# Stepwise mutation of an antibody Fv against mL67

The target was large ribosomal subunit protein mL67 (mhr1) from Schizosaccharomyces pombe.

Target sequence: MLEKNKYLYIFRHIQTNQVLLSQGNVLKKTALFQLPYPLQKPVAPNGMRPAKLRKDHWVPLLKVEFPNESMFQSVFMQLLNYRKYRSVQPLTSDLLKLPIPVRRRKIMRQEVPNTIADLADILNKEKFPENSVRLQLSDKSDSEYADWPPSVQIDSEEIKLSRGFREKTTVDEAR

Starting Fv, numbered sequentially along each chain: VH: QVTLKESGPTLVKPTQTLTLTCTFSGFSLSTYGVGVAWIRQPPGKALEWLAHIDWDDDKRYYPALKNRLTITKDTSKNQVVLTMTNMDPVDTATYYCARIRLYDYSGYFDLWGQGTLVTVSS VL: EIVLTQSPDFQSVTPKEKVTITCRASQSIGSYIHWYQQKPDQYPKLLIKYASQSFSGVPSRFSGSGSGTDFTLTINSLEAEDAATYYCQQYDSLPLTFGQGTKVEIK

In silico complex, binder last:
């Protein structure tokens, strides 16, 4: 019961590099409400029409295992708050001077590094035991976006990419 | 352990060129969002940003001093070098190198060297 | 160039009392302001980033607030070790600029 969910899953869009946070290893449509853009404006006044979810367009970025559900929930909510806060901040004056296509590309390219830096900032402020948080990346070089606290153990194995966090078994490889 | 340390001459004569080296360890300038900056502080006065160079080799200079400043990096040696030409007694200051975090196209300095006092006098 | 004007230039404050330092920008800079502490004969240390986000290892008595043009650094209950000069710094646009500093002393 207390161990139902102690995993954070983060996905990256293959084309735009936008990021989605997930409590599960499979994305749900409701995760799209995290996207600051392109905005999926409500067609009707009383609702928000989610962006089309193309699950084949979202690949694993990283996975975090926490010691327990309580720590997972704390970090997950803080990450969501960081993203919401960033989404409502005005852009810097220097960004606004750039042509719109250039500006848009620069902002989108920042989502992966920003999310990883936010995660590390949260973990550096938390008082977790040494090596109690296991981080696994799809591309280990992405760990270079931040300085990690002693509580984080970075897994030497990368997540094997297909379109999810599911790995093929050794039985499949023996075939 | 992440450190930066400034090195170079502590006494320079007017009109001479100052060359300062920042040697750092525990981080890489090839890391996205990382840069190294030079900031100076005249005795008893405020901090003044001079220049920074980032992971993408983008260089930014304080406009009034741009013609006197050159910033370069050697990522393999973990070094950043500042050259400032035509030194004057008003340039007497403690010179710091610092790591700048360039997230969100803004920046702050999360790690500083201990600084080196450079005196410009005849 | 964005000018940051701090107030006051100097404060002498009784221990355990509240310290308030303001920083006013010459134009709107959103929340792109950061605060530093520099103790005598030391290098500066980051306290607050993005107006209100506490940096790792900073005591909880330090807090920041504001947006736009008016920003505040607050020390809830001044400790003797907090005697220092405090600087605000912006990077909403280049050139990157600092305020003139606010010196805080123990009365």
């Amino acid at each position: 019961m207390l161990e139902k969910n102690k995993y954070l899953y983060i996905f990256r869009h293959i084309q735009t590099n936008q990021v989605l946070l997930s409590q599960g290893n499979v994305l749900k449509k409701t995760a799209l409400f995290q996207l600051p853009y392109p905005l999926q404006k409500p067609v009707a006044p009383n609702g928000m029409r989610p962006a089309k979810l193309r699950k084949d367009h979202w690949v694993p970025l990283l996975k975090v295992e926490f010691p327990n559900e309580s720590m997972f929930q704390s970090v997950f909510m803080q990450l969501l708050n960081y993203r919401k806060y960033r989404s409502v901040q005005p852009l810097t004056s220097d960004l606004l001077k750039l042509p719109i296509p250039v500006r848009r590309r620069k902002i989108m390219r920042q989502e992966v590094p920003n999310t990883i830096a936010d995660l590390a900032d949260i973990l550096n402020k938390e008082k977790f035991p040494e090596n109690s948080v296991r981080l696994q990346l799809s591309d280990k070089s992405d760990s270079e976006y931040a300085d990690w606290p002693p509580s984080v153990q970075i897994d030497s194995e990368e997540i094997k990419l297909s379109r999810g966090f599911r790995e093929k078994t050794t039985v499949d490889e023996a075939r | 352990q992440v450190t930066l340390k400034e090195s170079g001459p502590t006494l320079v004569k007017p009109t001479q060129t100052l060359t300062l080296t920042c040697t750092f360890s525990g981080f890489s300038l090839s890391t996205y969002g990382v840069g190294v900056a030079w900031i100076r502080q005249p005795p008893g006065k405020a901090l003044e940003w001079l220049a920074h160079i980032d992971w993408d080799d983008d260089k930014r200079y304080y406009p009034a001093l741009k013609n006197r400043l050159t910033i370069t990096k050697d990522t393999s040696k973990n070094q950043v070098v500042l050259t400032m030409t035509n030194m004057d007694p008003v340039d007497t200051a403690t010179y710091y190198c610092a790591r700048i975090r360039l997230y969100d196209y803004s920046g702050y300095f999360d790690l500083w060297g201990q600084g080196t006092l450079v005196t410009v006098s005849s | 160039e964005i000018v940051l004007t701090q107030s006051p230039d100097f404060q002498s404050v009784t221990p355990k009392e509240k310290v308030t330092i303001t920083c006013r920008a010459s134009q709107s800079i959103g929340s792109y302001i950061h605060w530093y502490q520099q103790k005598p004969d030391q290098y500066p240390k980051l306290l607050i980033k993005y107006a209100s986000q506490s940096f790792s290892g900073v005591p909880s008595r330090f807090s920041g607030s504001g947006s736009g043009t008016d920003f505040t650094l607050t020390i809830n209950s001044l400790e003797a070790e907090d005697a220092a000069t405090y600087y605000c710094q912006q990077y909403d646009s280049l050139p990157l600029t600092f305020g003139q500093g606010t010196k805080v002393e123990i009365k």

All structures and binding outcomes described here were predicted by computation, and none was measured.

## Step 1: VH p.Ser106Leu / VL p.Gln53Phe

Predicted affinity decreased with VH p.Ser106Leu / VL p.Gln53Phe, so the starting Fv remained the reference. VH Ser106 had only grazed target Thr92, and VL Gln53 had only grazed target Tyr85. With larger, hydrophobic side chains at both sites, the model could not place the Fv reliably, leaving no new contacts from which to judge either mutation.

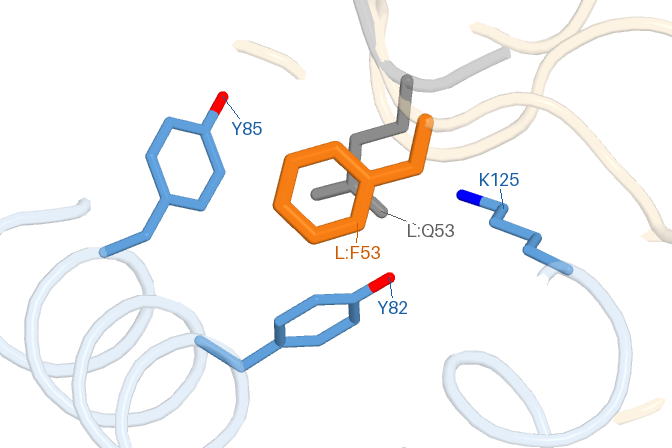
VL p.Gln53Phe, with the old side chain in gray, the new one in orange, and target Tyr82, Tyr85 and Lys125 in blue. Each close-up shows one of several predicted models, with close polar atoms joined by dashes; a bond that most other predictions lack is treated as absent in the text.

## Step 2: VH p.Leu102Phe / p.Tyr105Ser / p.Leu111Tyr

This triple mutant scored far above the reference and replaced it. VH Tyr105 had rested against target Leu95, Lys106 and Gln110 and hydrogen-bonded to the Lys106 backbone. The smaller serine kept the Leu95 contact and hydrogen-bonded to Gln110 through both backbone and side chain. VH residue 102 made no lasting contact before or after, while VH Tyr111 just reached target Asp147.

Nearby, VH Tyr103 gained contacts with target Arg86 and Asn114 and lost its bond to the target Tyr145 backbone. VH Asp104 gave up its salt bridge to Arg86 and its hydrogen bond to Asn114. Removing a bulky ring may have let CDR-H3 settle more favorably, although no mutation was tested alone.

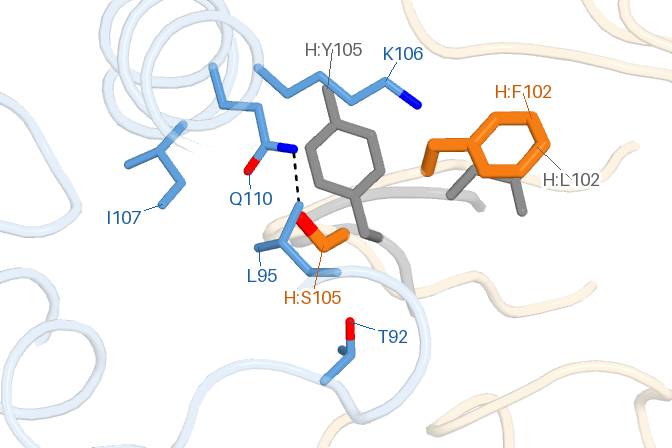
VH p.Leu102Phe / p.Tyr105Ser, shown with target Leu95, Lys106 and Gln110.

## Step 3: VH p.Tyr32Glu / VL p.Leu94His

The calculation rated VH p.Tyr32Glu / VL p.Leu94His about level with the reference, which was kept. In CDR-H1, Tyr32 had lain against target Pro113 and Tyr145, and glutamate retained only the latter. VL His94 preserved leucine's hydrogen bond to target Asp94, as might be expected of a bond made by the backbone. A new salt bridge from VH Arg60 to that aspartate brought no net benefit.

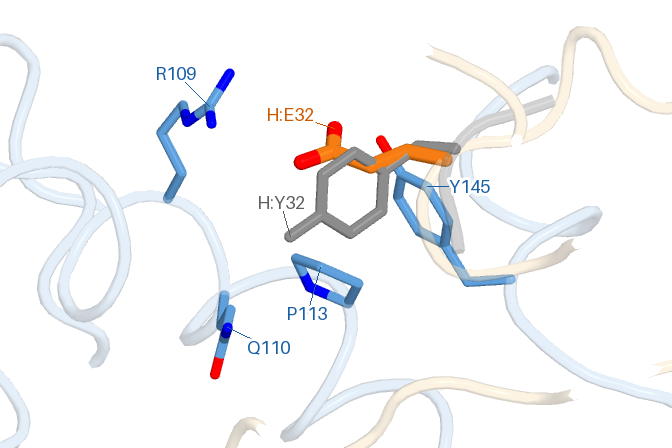
VH p.Tyr32Glu, shown with target Gln110, Pro113 and Tyr145.

## Step 4: VH p.Phe102Tyr / p.Tyr103Trp

By the model, VH p.Phe102Tyr / p.Tyr103Trp made the Fv far less likely to bind, and the pair was dropped. VH Tyr103 had fitted against target Arg86, Asn114, Ala117 and Asp118, hydrogen-bonding to both charged residues. Tryptophan kept the Asp118 bond but lay against target Tyr85 and Arg86. VH Thr31 also lost hold of target Glu144, and VH residue 102 still had no stable contact.

A tyrosine hydroxyl can both donate and accept hydrogen bonds, whereas the ring NH of tryptophan only donates. Tyrosine may therefore have been better suited to a site between an arginine and an aspartate.

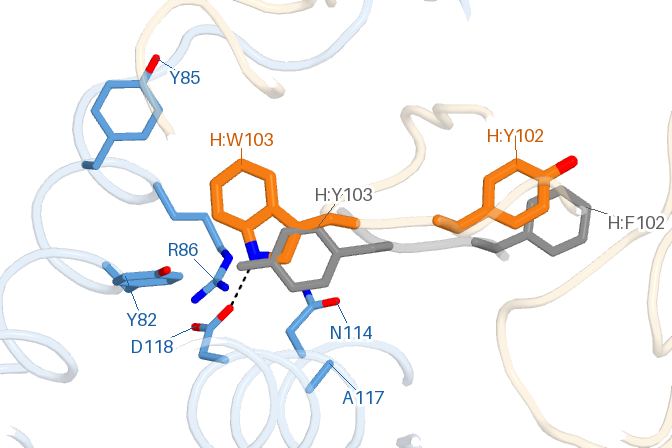
VH p.Phe102Tyr / p.Tyr103Trp, shown with target Tyr85, Arg86, Asn114, Ala117 and Asp118.

## Step 5: VH p.Ile100Leu / p.Phe102Tyr

Predicted affinity hardly moved with VH p.Ile100Leu / p.Phe102Tyr, and the reference stood. Neither CDR-H3 position engaged the target consistently before or after these conservative changes. Since VH Tyr102 was tolerated here, the tryptophan became the likelier cause of the loss in step 4.

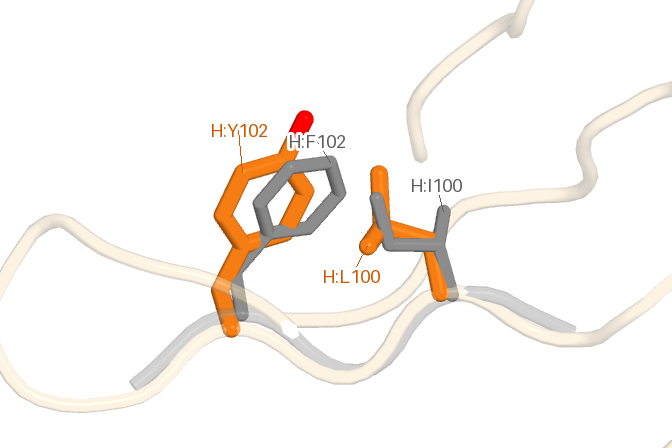
VH p.Ile100Leu / p.Phe102Tyr, with no target residue near enough to draw.

## Step 6: VH p.Phe102Tyr / p.Ser106Gly

The calculation strongly disfavored VH p.Phe102Tyr / p.Ser106Gly, leaving the reference unchanged. Neither original residue had a stable target contact, and the mutant gave no reliable binding arrangement, so contacts did not explain the loss. Both leucine and glycine at VH 106 had now appeared in variants the model could not place. Serine may have helped to shape the loop, though each replacement came with another mutation.

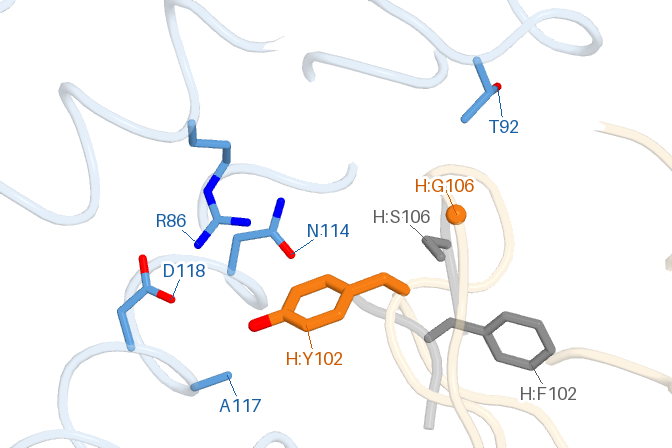
VH p.Phe102Tyr / p.Ser106Gly, shown with target Arg86, Thr92 and Asn114.

## Step 7: VH p.Thr31Lys / VH p.Phe102Tyr / VL p.Ser31Tyr

With these three mutations, predicted affinity increased, and the variant became the reference. In CDR-L1, Ser31 had hydrogen-bonded to target Tyr85 and Gln89, and tyrosine instead packed against both. VL Ser52 and Gln53 also gained contacts with Tyr85, and VL Tyr32 with target Leu91. An aromatic ring plausibly covered this helix and adjoining loop better than a small hydroxyl group could.

VH Lys31 lost threonine's contacts with target Glu144, and VH Tyr102 found no regular partner. The new contacts pointed to VL, but this step alone could not assign credit.

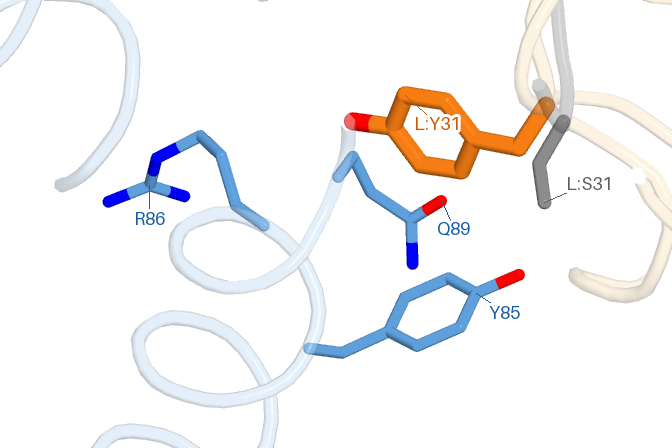
VL p.Ser31Tyr, shown with target Tyr85, Arg86 and Gln89.

## Step 8: VH p.Lys31Thr / VH p.Ile100Val / VL p.Tyr31Ser

This combination scored below the reference and was not kept. VH Thr31 again touched target Glu144, while VH Val100, like isoleucine, made no lasting contact. VL Ser31 recovered its hydrogen bonds to target Tyr85 and Gln89, but the ring packing disappeared, as did the contacts of VL Ser52 and Gln53 with Tyr85. The restored bonds apparently did not make up the difference.

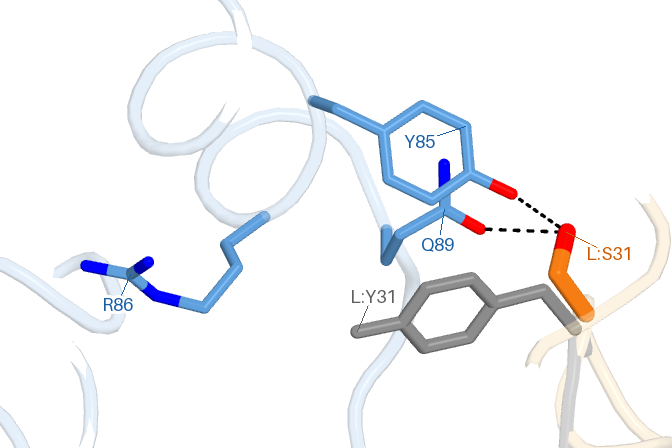
VL p.Tyr31Ser, shown with target Tyr85, Arg86 and Gln89.

## Step 9: VL p.Tyr31Ser

On its own, VL p.Tyr31Ser sharply decreased predicted affinity, so the reference kept its tyrosine. Where the ring had covered target Tyr85 and Gln89, serine merely brushed Gln89, and the Fv shifted. VH Lys31 formed salt bridges with target Asp139 and Asp142, while VH Arg99 and Arg101 lost theirs with target Asp147.

This single mutation isolated the value of VL Tyr31 in this background. The milder loss in step 8 suggested that VH Lys31 may have drawn the Fv toward other acidic residues once the ring was gone.

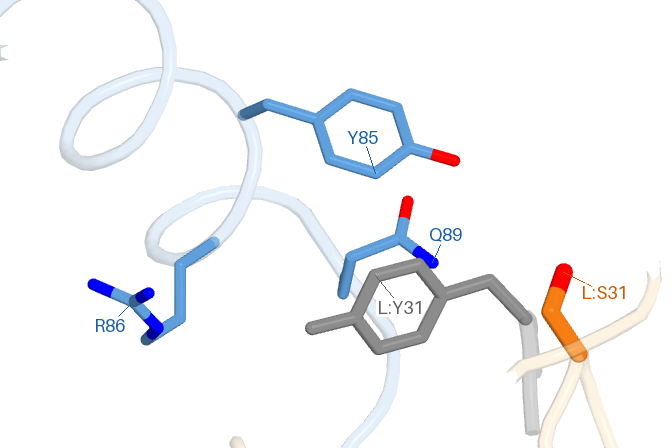
The single mutation VL p.Tyr31Ser, shown with target Tyr85, Arg86 and Gln89.

## Step 10: VH p.Tyr32Trp / VL p.Gln53Arg

An Fv carrying VH p.Tyr32Trp / VL p.Gln53Arg was about as likely to bind as the reference, by the model, and was not adopted. VH Trp32 kept tyrosine's contact with target Tyr145 and exchanged target Glu144 for Pro113. VL Gln53 had leaned on target Tyr85, whereas arginine reached target Tyr82 and formed a salt bridge with Asp118. VH Lys31 also paired with Glu144. However, VL Tyr50 and Ser52 lost hydrogen bonds to Tyr85, so gains and losses may have cancelled.

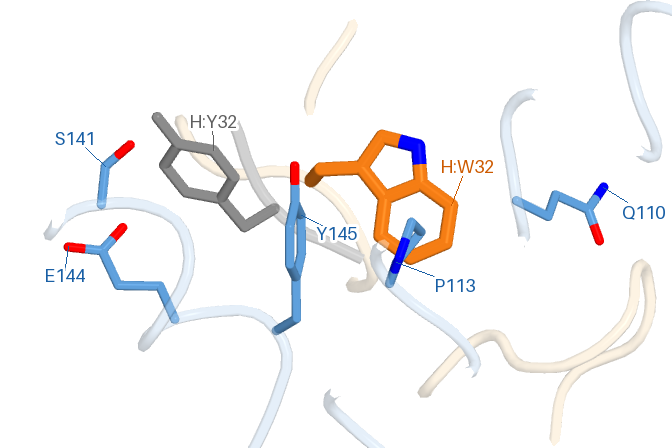
VH p.Tyr32Trp, shown with target Pro113, Glu144 and Tyr145.

## Step 11: VH p.Asp54Tyr / VL p.Gln53Arg

VH p.Asp54Tyr / VL p.Gln53Arg was slightly favored by the calculation and became the reference. VL Arg53 again traded target Tyr85 for Tyr82 and Asp118, now also hydrogen-bonding to the Tyr82 backbone. Its positive charge suited the aspartate but sat close to target Arg86, which may have limited the benefit.

VH residue 54 had no stable contact as either aspartate or tyrosine. Elsewhere, VH Lys31 paired with target Glu144, and VH Tyr102 engaged target Gln110. Because the same arginine came with no net gain in step 10, it could not be given sole credit.

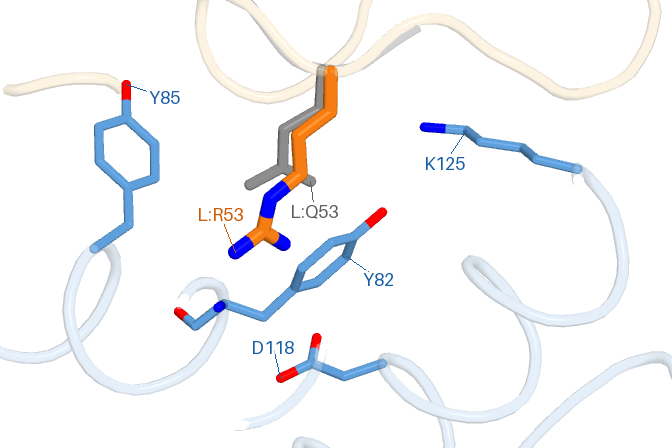
VL p.Gln53Arg, shown with target Tyr82, Tyr85 and Asp118.

## Step 12: VH p.Tyr108Trp

Predicted affinity decreased with VH p.Tyr108Trp, and the mutation was discarded. Neither ring touched the target consistently, although VH Arg101 lost its hydrogen bond to the target Tyr145 backbone. The larger ring may have disturbed CDR-H3 indirectly, but the contacts gave no firm explanation.

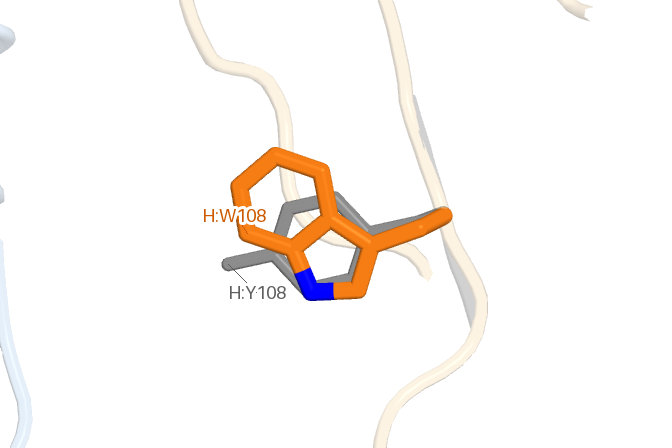
VH p.Tyr108Trp, with no target residue close enough to show.

## Step 13: VH p.Ser28Arg / p.Ser30Thr / p.Ile100Leu

The triple mutant scored on a par with the reference and did not replace it. None of the three positions held a target contact before or after. The salt bridge from VH Lys31 to target Glu144 was lost, along with hydrogen bonds from VH Arg101 to target Tyr145 and from VH Tyr102 to target Gln110, suggesting that these were dispensable.

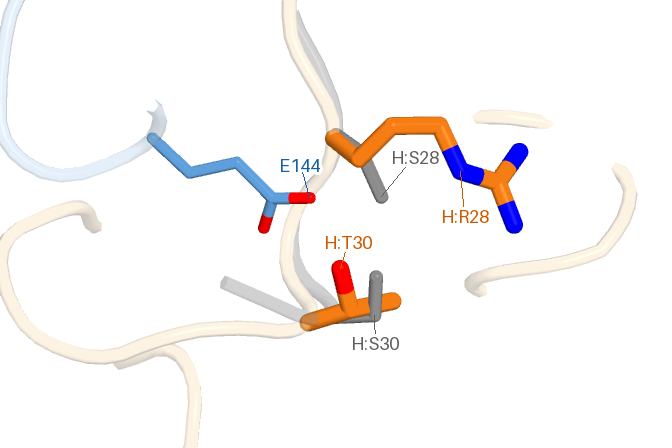
VH p.Ser28Arg / p.Ser30Thr, shown with target Glu144.

## Step 14: VH p.Ser28Arg / p.Ile100Leu

The calculation neither favored nor disfavored VH p.Ser28Arg / p.Ile100Leu, so the reference stayed. Old and new side chains alike lacked stable target contacts, and the added charge found no acidic partner there. VL Tyr50 and Arg53 gained contacts with target Tyr85, while VH Tyr102 lost its bond to target Gln110.

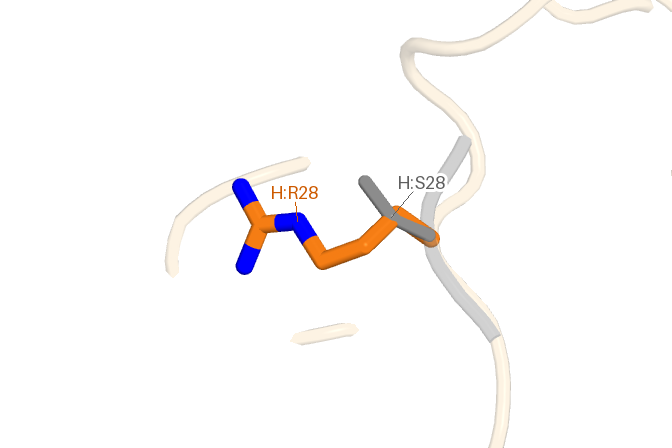
VH p.Ser28Arg, with no target residue within drawing range.

## Step 15: VH p.Ile100Leu / VL p.Phe55Ile

VH p.Ile100Leu / VL p.Phe55Ile left predicted affinity essentially unchanged and was not carried forward. VH residue 100 again made no lasting contact. VL Phe55 had made none either, and isoleucine only skimmed target Lys125. Neighboring VL residues gained contacts with target Tyr85 and Lys125, perhaps balanced by the loss of CDR-H3 hydrogen bonds to target Gln110 and Tyr145.

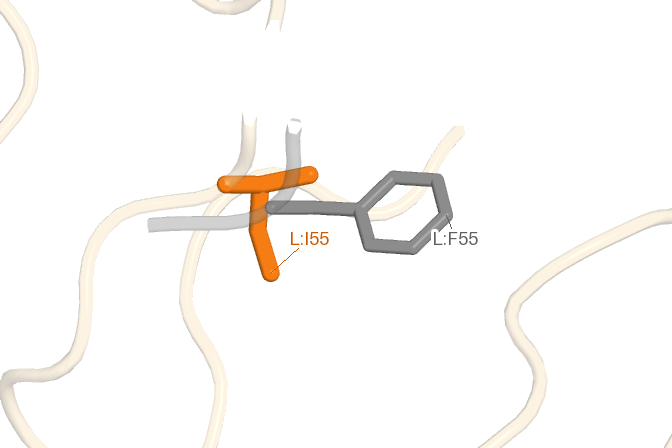
VL p.Phe55Ile, with no target residue near enough to appear.

## The final design

The best design was the reference from step 11, which scored far above the starting Fv and had a confidently predicted interface. It carried VH p.Thr31Lys / p.Asp54Tyr / p.Leu102Tyr / p.Tyr105Ser / p.Leu111Tyr and VL p.Ser31Tyr / p.Gln53Arg.

Final Fv: VH: QVTLKESGPTLVKPTQTLTLTCTFSGFSLSKYGVGVAWIRQPPGKALEWLAHIYWDDDKRYYPALKNRLTITKDTSKNQVVLTMTNMDPVDTATYYCARIRYYDSSGYFDYWGQGTLVTVSS VL: EIVLTQSPDFQSVTPKEKVTITCRASQSIGYYIHWYQQKPDQYPKLLIKYASRSFSGVPSRFSGSGSGTDFTLTINSLEAEDAATYYCQQYDSLPLTFGQGTKVEIK

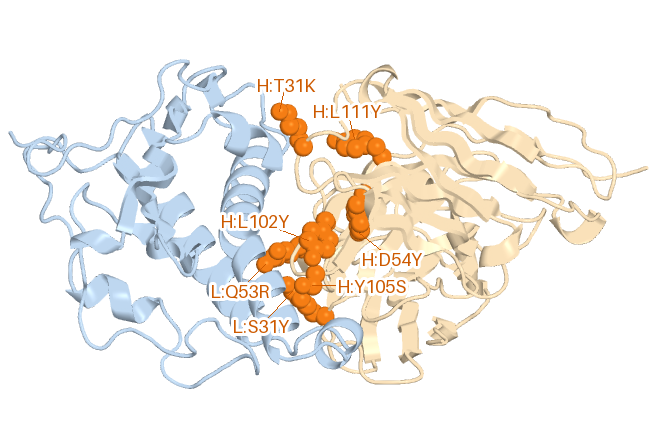
The whole final complex, with the target in pale blue, the Fv in pale orange and side chains that differ from the start as orange spheres.

## What the predictions favored against mL67

In CDR-H3, the predictions favored tyrosine at VH 103, hydrogen-bonding to target Arg86 and Asp118, and a small polar residue at VH 105 beside target Gln110. Both preferences were inferred from combined mutations. VH Arg99 and Arg101 supplied positive charge opposite target Asp147, and VH Tyr32 covered target Pro113 and Tyr145, though other side chains were tolerated there.

In VL, the best-supported preference was tyrosine over serine at position 31, against target Tyr85 and Gln89. VL Tyr32, Asp92 and the backbone of residue 94 held the target stretch from Pro90 to Asp94. Basic side chains at VL 49 and 53 met target Asp121 and Asp118, respectively, with at most a slight net gain accompanying the arginine.

The calculation disfavored variants with tryptophan at VH 103 or 108, and those that replaced VH Ser106, one of which also carried VL Phe53. Mutations at VH 28 and 30, or leucine at VH 100, offered no predicted advantage.